A tyrosine on a β-strand, offering both an aromatic ring and a backbone open to hydrogen bonding, marked the binding site on the target, a peptidyl-prolyl cis-trans isomerase from a Gammaproteobacteria bacterium. The starting design was an 81-residue minibinder. All complex structures were predicted, and effects on binding were inferred from their computed scores rather than measured.

Target sequence: MLAIGPNTEITMHFSLALATGEVIDSTINAKPGTFNFGDETLPETFEKLLVGLKAGDRRSYLVNGDKGFGPRRDENIQRFKAEKLRPMADEPLANGLTILFEDASGQYISGVISNLPEGDVADDYLVTVDFNHPLAGRDLHFSVEIIDVKAVAQTVSIQ

Starting binder sequence: GRRRRFRLRVKYGLGFPQRSIERLEEVLARIEAALETATPEERRTLERFREKAEKLLEQARRAKERGEPFYGYLELEEEEV

Predicted complex (target, then binder):
Amino acid sequence: MLAIGPNTEITMHFSLALATGEVIDSTINAKPGTFNFGDETLPETFEKLLVGLKAGDRRSYLVNGDKGFGPRRDENIQRFKAEKLRPMADEPLANGLTILFEDASGQYISGVISNLPEGDVADDYLVTVDFNHPLAGRDLHFSVEIIDVKAVAQTVSIQ
Amino acid sequence: GRRRRFRLRVKYGLGFPQRSIERLEEVLARIEAALETATPEERRTLERFREKAEKLLEQARRAKERGEPFYGYLELEEEEV
């Protein structure tokens, strides 16, 4: 049976959950995923866990928050006056709302609103916006069931 | 007739640029479809959404080219008012 590694196509079920139990993404009760090793379907941290597995293998991993999606960084948490955020949102400000910000280079970055009290807030209220990935710093359970591993043709480089 | 309200939801994926690219291409296709029957008011909103989706798609493609994670994508929500 072929092992997962370079030049393989993997078909598998997976489940990604917070260590506290909340399921974030799962193929359970759905079609398994098929992808090529190295095609960036999975972040490198998760893909490395699959190396050497074969069809029929099942594994569960606890992925430390520092390694999955990286640590949370305090400099990625900023505050803005509510009056600045309102025109940027397409709906009233609320906890969990994601707002797109443009940085100095004109690239979009997204931030999630948190710590709003209920009700309307004053224009000068400082709203907390978290620009970290939602899973940054979080311990995760990553479970896989390998269904099939096939060899694939190597991409030919032309010089 | 009937009126439609459109909202653009920013979503987070698992950091896979290729998956974000696919989802952003899907939302652009939905925006283009909605534009086919848009009122002038709906068109202004949808064109703003298209600009955001196109910029984010360009960012996702650059992240893929560089082998870097890219977490964001968009969903178009449509509601009859």

In the starting model, the binder's second helix lay against that tyrosine, Y108, and formed salt bridges with target D90 and E102. Its first strand met target T98, L100 and S110, and the following loop set binder L14 and F16 against a largely hydrophobic surface.

Round 1 made the substitution G72M in the binder's second strand, where the glycine had no lasting contact with the target. The variant scored far above the start and became the best design so far. M72 only grazed target L100, Y108, I109 and S110, but binder K55 gained a hydrogen bond to the backbone of target G106, and binder L56 settled against Y108. The methionine may have filled a gap and helped seat the second helix.

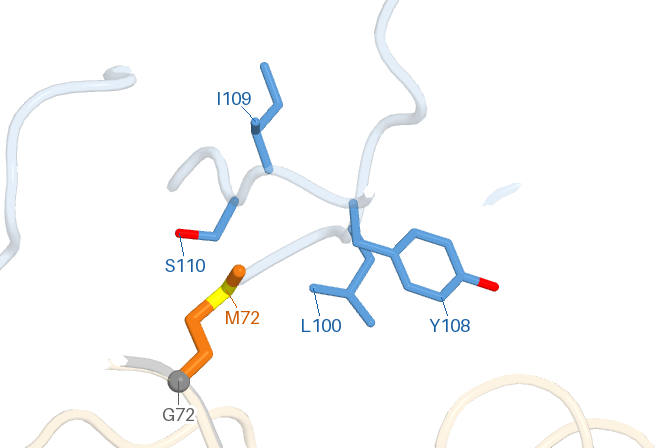
G72M near target L100, Y108, I109 and S110, with the old binder overlaid on the new pose, the old side chain gray, the new one orange and target residues blue. Throughout, dashed lines are the polar contacts of just the one model drawn; the discussion ignores those that don't recur across predictions.

Round 2 combined G15Q, Q59I and Y71W. In the binder's loops, G15 had brushed target T41 and Y71 had rested on F69 and H133; in its second helix, Q59 had lain against target Q107 and Y108 and hydrogen-bonded to the Y108 backbone. This design was predicted to bind far more weakly. Q15 reached target P43 and F69, but I59 kept only Q107, W71 kept only H133, and binder K55 lost its bond to G106. Isoleucine's side chain cannot form hydrogen bonds, a plausible cost, though no substitution was tested alone.

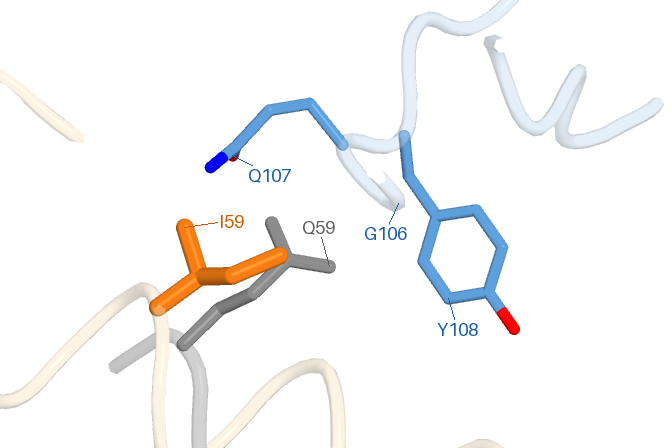
Q59I beside target G106, Q107 and Y108.

In round 3, K52F replaced a second-helix lysine that paired with target D90 and leaned on Y108. The result fell far below the best design so far. F52 contacted target L100 and Y108, but the salt bridge was gone, as were the bond from binder K55 to G106 and the packing of binder Q59 on Y108. Lysine probably suited this spot because its chain could lie along the ring while its charge reached the aspartate.

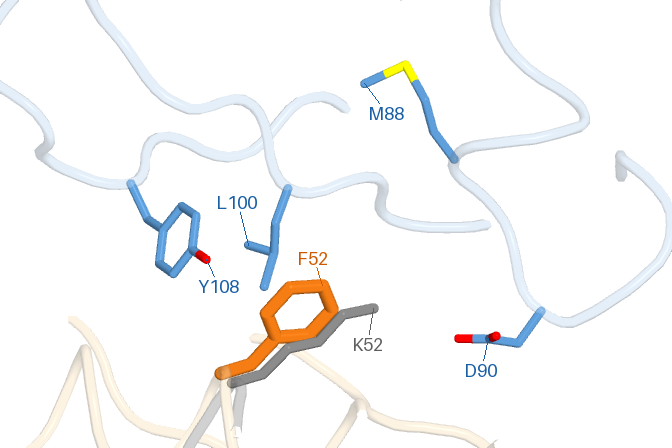
K52F among target M88, D90, L100 and Y108.

Round 4 tested F16N at a loop phenylalanine that touched target F14, G33, F35, T41 and L42. Predicted binding was essentially unchanged. N16 retained only T41, while binder L14 picked up target F69. The ring apparently contributed less than its broad contact suggested.

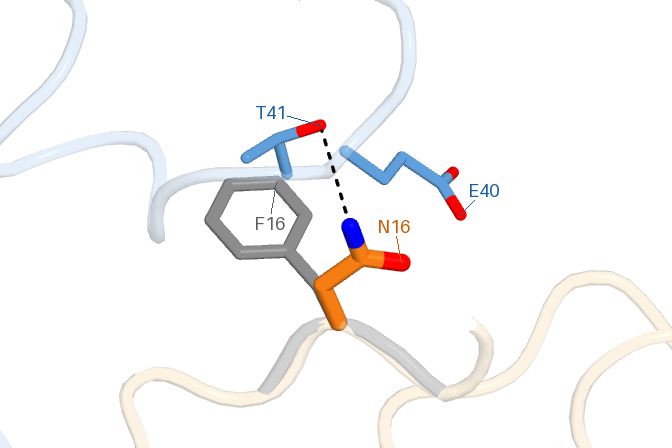
F16N near target E40 and T41, with the old binder overlaid on the new pose.

L56A, in round 5, shortened the second-helix leucine that lay against target Y108. The variant scored below the best design so far. Alanine scarcely reached the tyrosine, suggesting that the leucine provided useful hydrophobic cover for the ring.

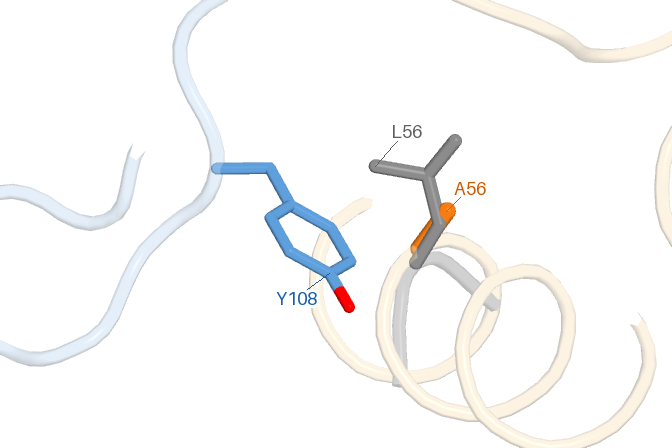
L56A next to target Y108.

Round 6 paired F16M, at the ring facing the patch around target F35, with M72G, which removed the methionine skimming target L100 and Y108 to S110. The pair was predicted to bind more weakly. M16 preserved most of the phenylalanine's contacts, whereas G72 made no stable ones. Since position 16 had tolerated asparagine, the return to glycine was the likelier cause.

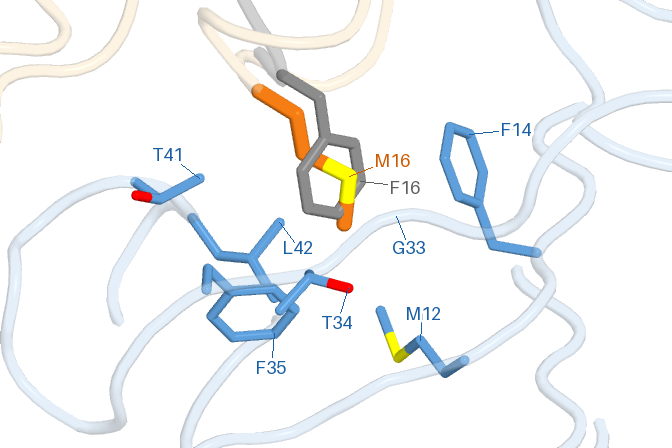
F16M with target F14, F35, T41, L42 and their neighbors.

Round 7 introduced R7Y and F16Q. R7, in the first strand, had formed a salt bridge with target E91, and F16 had covered the F35 patch. The design scored about level with the best so far. Y7 rested against E91, and Q16 touched only target T41. Neither the charge pair nor the phenylalanine seemed essential, although opposing effects could have cancelled.

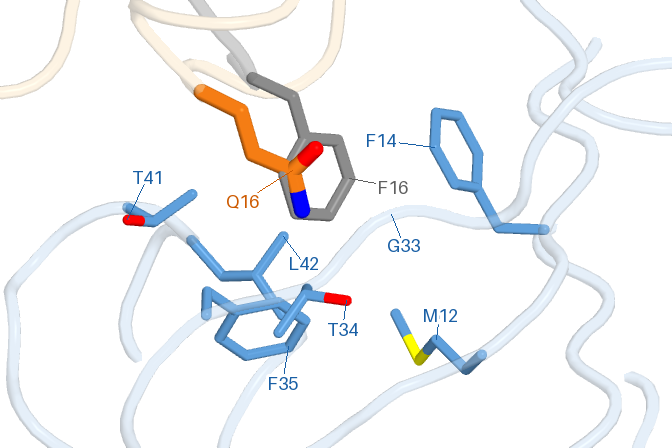
F16Q facing the target surface around F14, F35, T41 and L42.

Round 8 brought together R7K, Y12R and R62W. Binder R7 had paired with target E91, first-strand Y12 had hydrogen-bonded to target S110 and lain on P134, and second-helix R62 had hydrogen-bonded to target Q107. Predicted binding weakened. R12 kept the tyrosine's partners and added a bond to the S110 backbone, but K7 merely brushed target D90, W62 found no steady partner, and binder K52 left Y108. These losses may have outweighed the gain, but they could not be weighed individually.

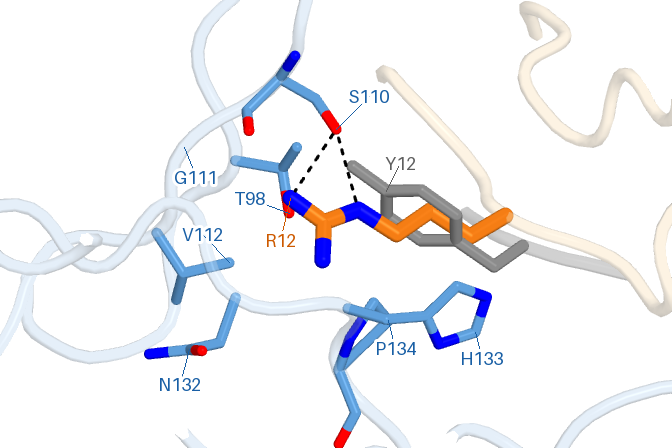
Y12R near target T98, S110, H133 and P134.

In round 9, F16S placed a small polar residue where the ring had spanned target F14, G33, F35, T41 and L42. The score hardly moved. S16 contacted T41 alone, as asparagine and glutamine had, again implying that this patch did not require an aromatic partner.

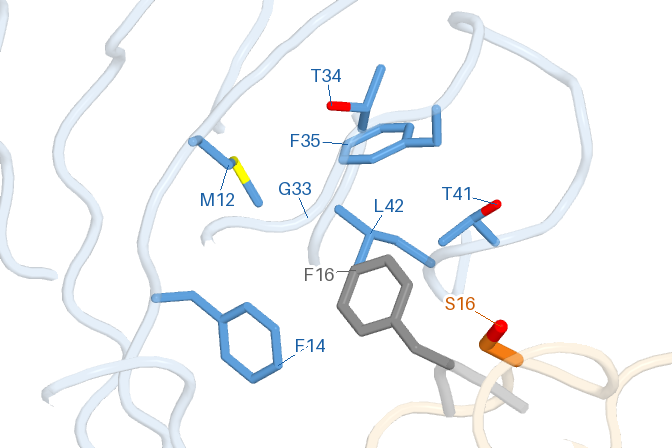
F16S opposite target F14, G33, F35, T41 and L42.

Round 10 combined F16I, at the same patch, with T45R, at a second-helix threonine that had no regular target contact. The variant was predicted to bind more tightly, and both substitutions were carried forward. I16 lay against target F35 and T41, while R45 hydrogen-bonded to the backbone of target D90. Given the tolerance of position 16, arginine's long reach was an attractive explanation, but neither change was isolated.

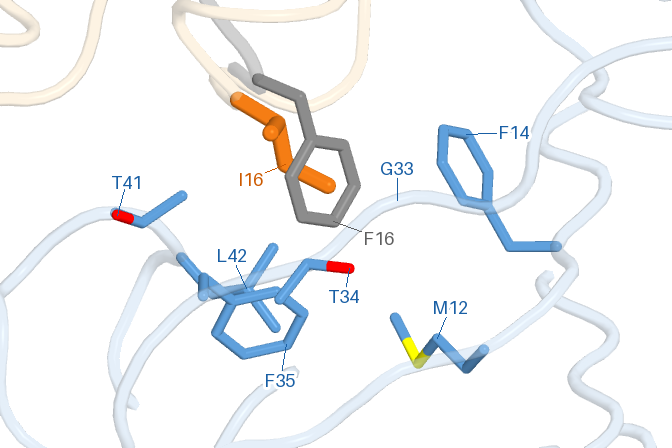
F16I with target F14, F35, T41 and surrounding residues.

Round 11 made A29E in the first helix and E51R in the second, at positions that did not engage the target. The design scored on a par with the best so far. Neither new side chain found a target partner, which probably explained why the altered charges mattered so little.

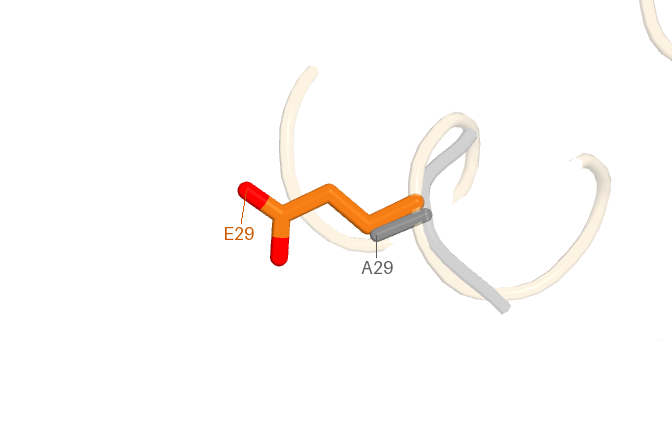
A29E, with no target residue close enough to be drawn.

Round 12 tried G13L, E22D and A29E. Loop residue G13 had lightly touched target D25 and F69, first-helix E22 had paired with target K31, and A29 had made no contact. Predicted binding stayed much the same. L13 rested on D25, but binder R23 lost its salt bridge to that aspartate, and the shorter D22 scarcely reached K31. Added packing may have offset the lost charge pairs.

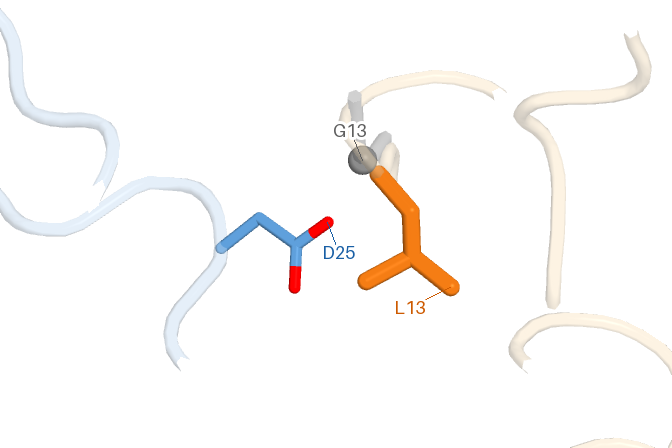
G13L beside target D25.

S20A, in round 13, removed a hydroxyl from a first-helix position with no persistent target contact. There was no appreciable change in score. The alanine also stayed clear of the target, consistent with a position that played little part in the interface.

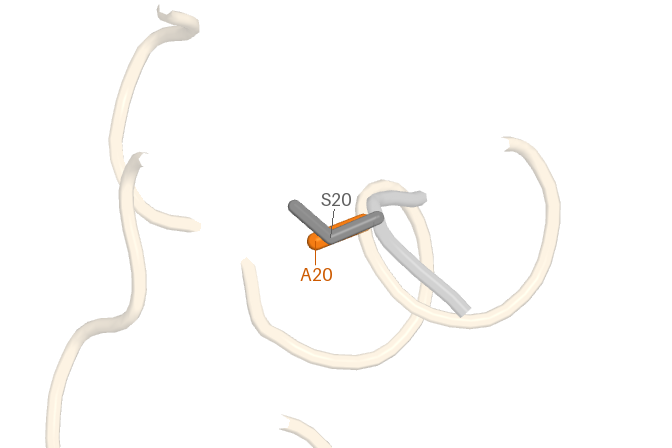
S20A, with no target residue within drawing distance.

Round 14 paired R45V with M72E, replacing the arginine bonded to the target D90 backbone and the methionine near target L100 and Y108 to S110. The variant scored below the best design so far. V45 did not reach the target, while E72 hydrogen-bonded to S110. The lost backbone bond, the cost of placing a charge in partly hydrophobic surroundings, or both could have been responsible.

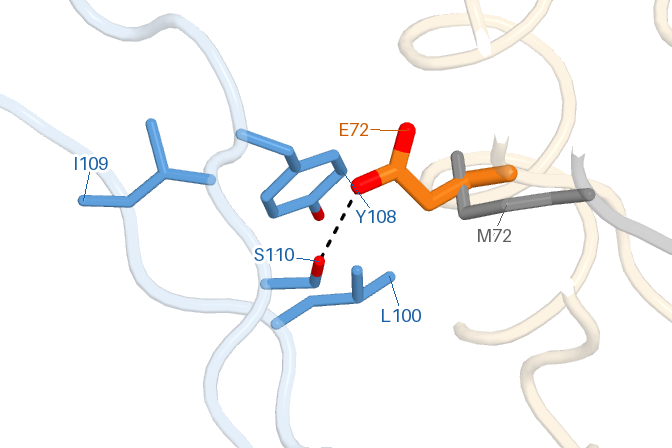
M72E alongside target L100, Y108, I109 and S110.

Round 15 combined G13L with R48N and R66K in the second helix. G13 had grazed target D25 and F69, R48 had formed a salt bridge with target D90, and R66 had no stable partner. The design was predicted to bind about as tightly as the best so far. L13 again met D25 as binder R23 lost it, N48 hydrogen-bonded to D90, and K66 remained free. A neutral amide appeared able to stand in for the arginine at position 48.

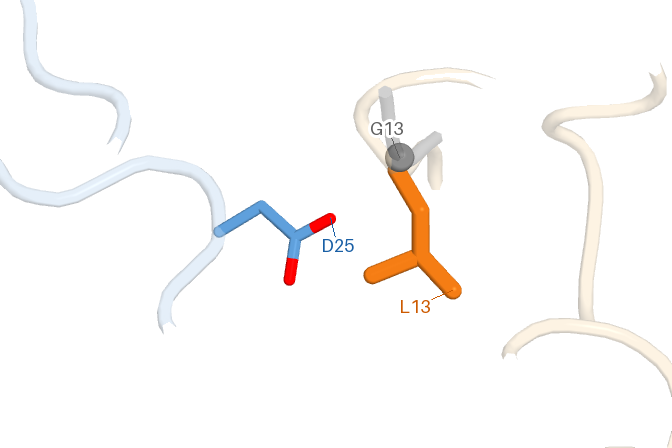
G13L and target D25.

Round 16 introduced G15E, R48Q and Q59W. G15 had lain just within reach of target T41, R48 had paired with D90, and Q59 had held target Q107 and Y108. The score dropped far below that of the best design so far. E15 contacted target F69 and hydrogen-bonded to H133, Q48 lost D90, and W59 bonded to Q107 but gave up Y108. As in round 2, losing the hold on Y108 was a likely cause. Both rounds also replaced G15, however, and the loop may have needed glycine's flexibility.

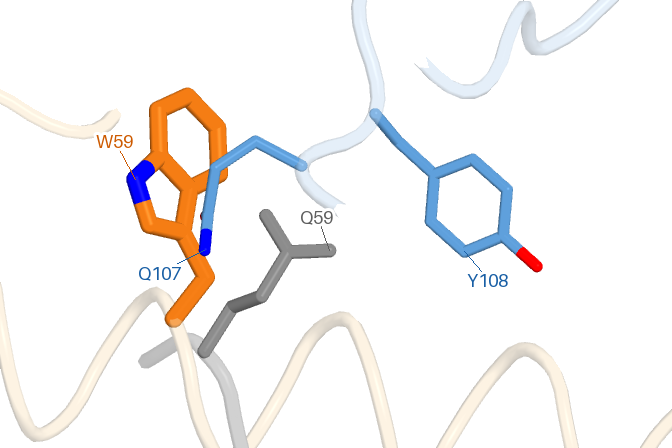
Q59W beside target Q107 and Y108.

In round 17, R48E reversed the charge facing target D90, and Y71R replaced the ring resting on target F69 and H133. This variant was predicted to bind more weakly. R71 kept both contacts and added a hydrogen bond to the target T41 backbone, whereas E48 put a negative charge close to D90. Repulsion between the carboxylates was the simplest reading, although a cost from Y71R was not excluded.

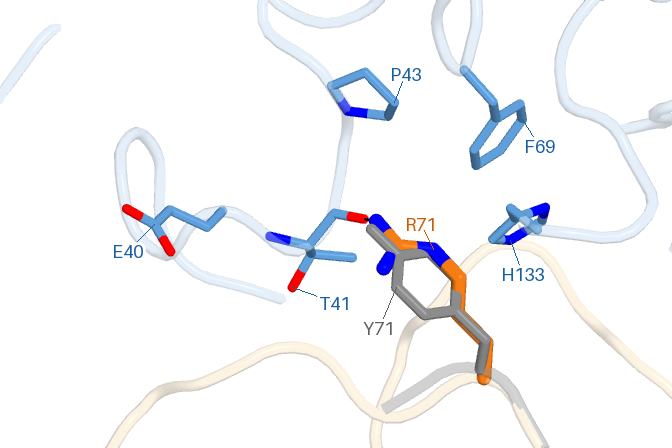
Y71R among target E40, T41, P43, F69 and H133.

Round 18 made R48Y and Y71V, again replacing the partner of target D90 and the ring against F69 and H133. The pair scored below the best design so far. Y48 only skimmed target P87 and M88, and V71 hardly reached H133. Binder R45 gained a salt bridge to D90, but binder K52 lost its own, and binder R7 parted from target E91. Both the disturbed charge network and the reduced packing at position 71 may have contributed.

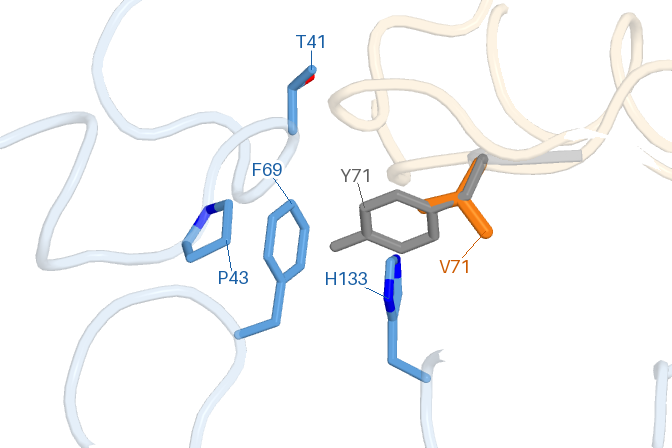
Y71V near target T41, P43, F69 and H133.

Round 19 combined P17I, R48N and E51R. P17, at the start of the first helix, had brushed target T41, R48 had paired with target D90, and E51 had no steady contact. The variant was predicted to bind more tightly and became the best design so far. N48 hydrogen-bonded to D90, while I17 and R51 did not engage the target; binder I16 gained target F14, and binder K52 lost target L100. These contacts did not clearly explain the gain. R48N and E51R had each appeared in neutral rounds, which hinted at P17I without establishing its role.

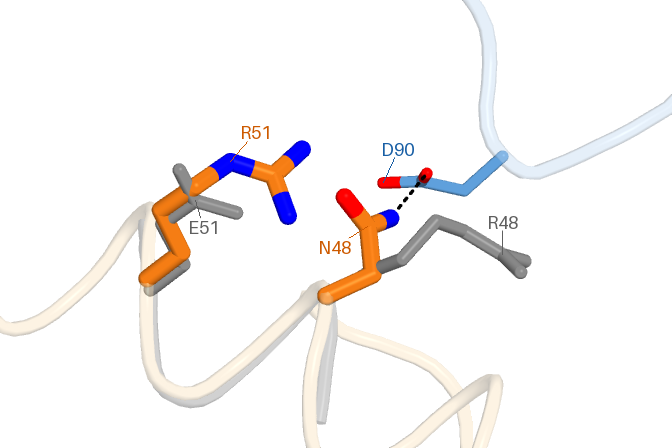
R48N and E51R with target D90.

The round 19 design was the best overall. It carried F16I, P17I, T45R, R48N, E51R and G72M, scored far above the start, and had a confidently predicted interface.

Final binder sequence: GRRRRFRLRVKYGLGIIQRSIERLEEVLARIEAALETATPEERRRLENFRRKAEKLLEQARRAKERGEPFYMYLELEEEEV

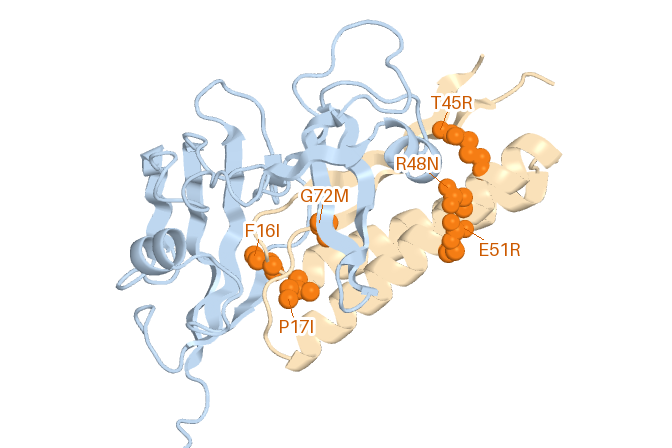
The whole final complex, with the target pale blue, the binder pale orange and side chains that differ from the start shown as orange spheres.

Overall, the predictions favored a binder that enclosed target Y108, with a lysine at 52 that also reached D90, a leucine at 56, a glutamine at 59 bonded to the tyrosine's backbone, and a methionine nearby at 72. Single substitutions supported positions 52, 56 and 72, while the case for 59 rested on combined changes. Around target D90, they favored hydrogen-bond donors: arginine at 45 and asparagine or arginine at 48. Other contacts were present but untested: binder K55 with target E102, G106 and Y108; V10 and Y12 along target T98, L100, S110 and P134; L14 in the hydrophobic pocket of target F14, L16, L42, F46 and F142; and binder R19, R23 and E22 paired with target D25 or K31. Binder position 16 accepted both polar and hydrophobic side chains. The changes to avoid were an aromatic ring in place of K52 and truncation at 56 or 72 and, less certainly, an acid at 48 or 72 or replacement of G15, Q59 or Y71.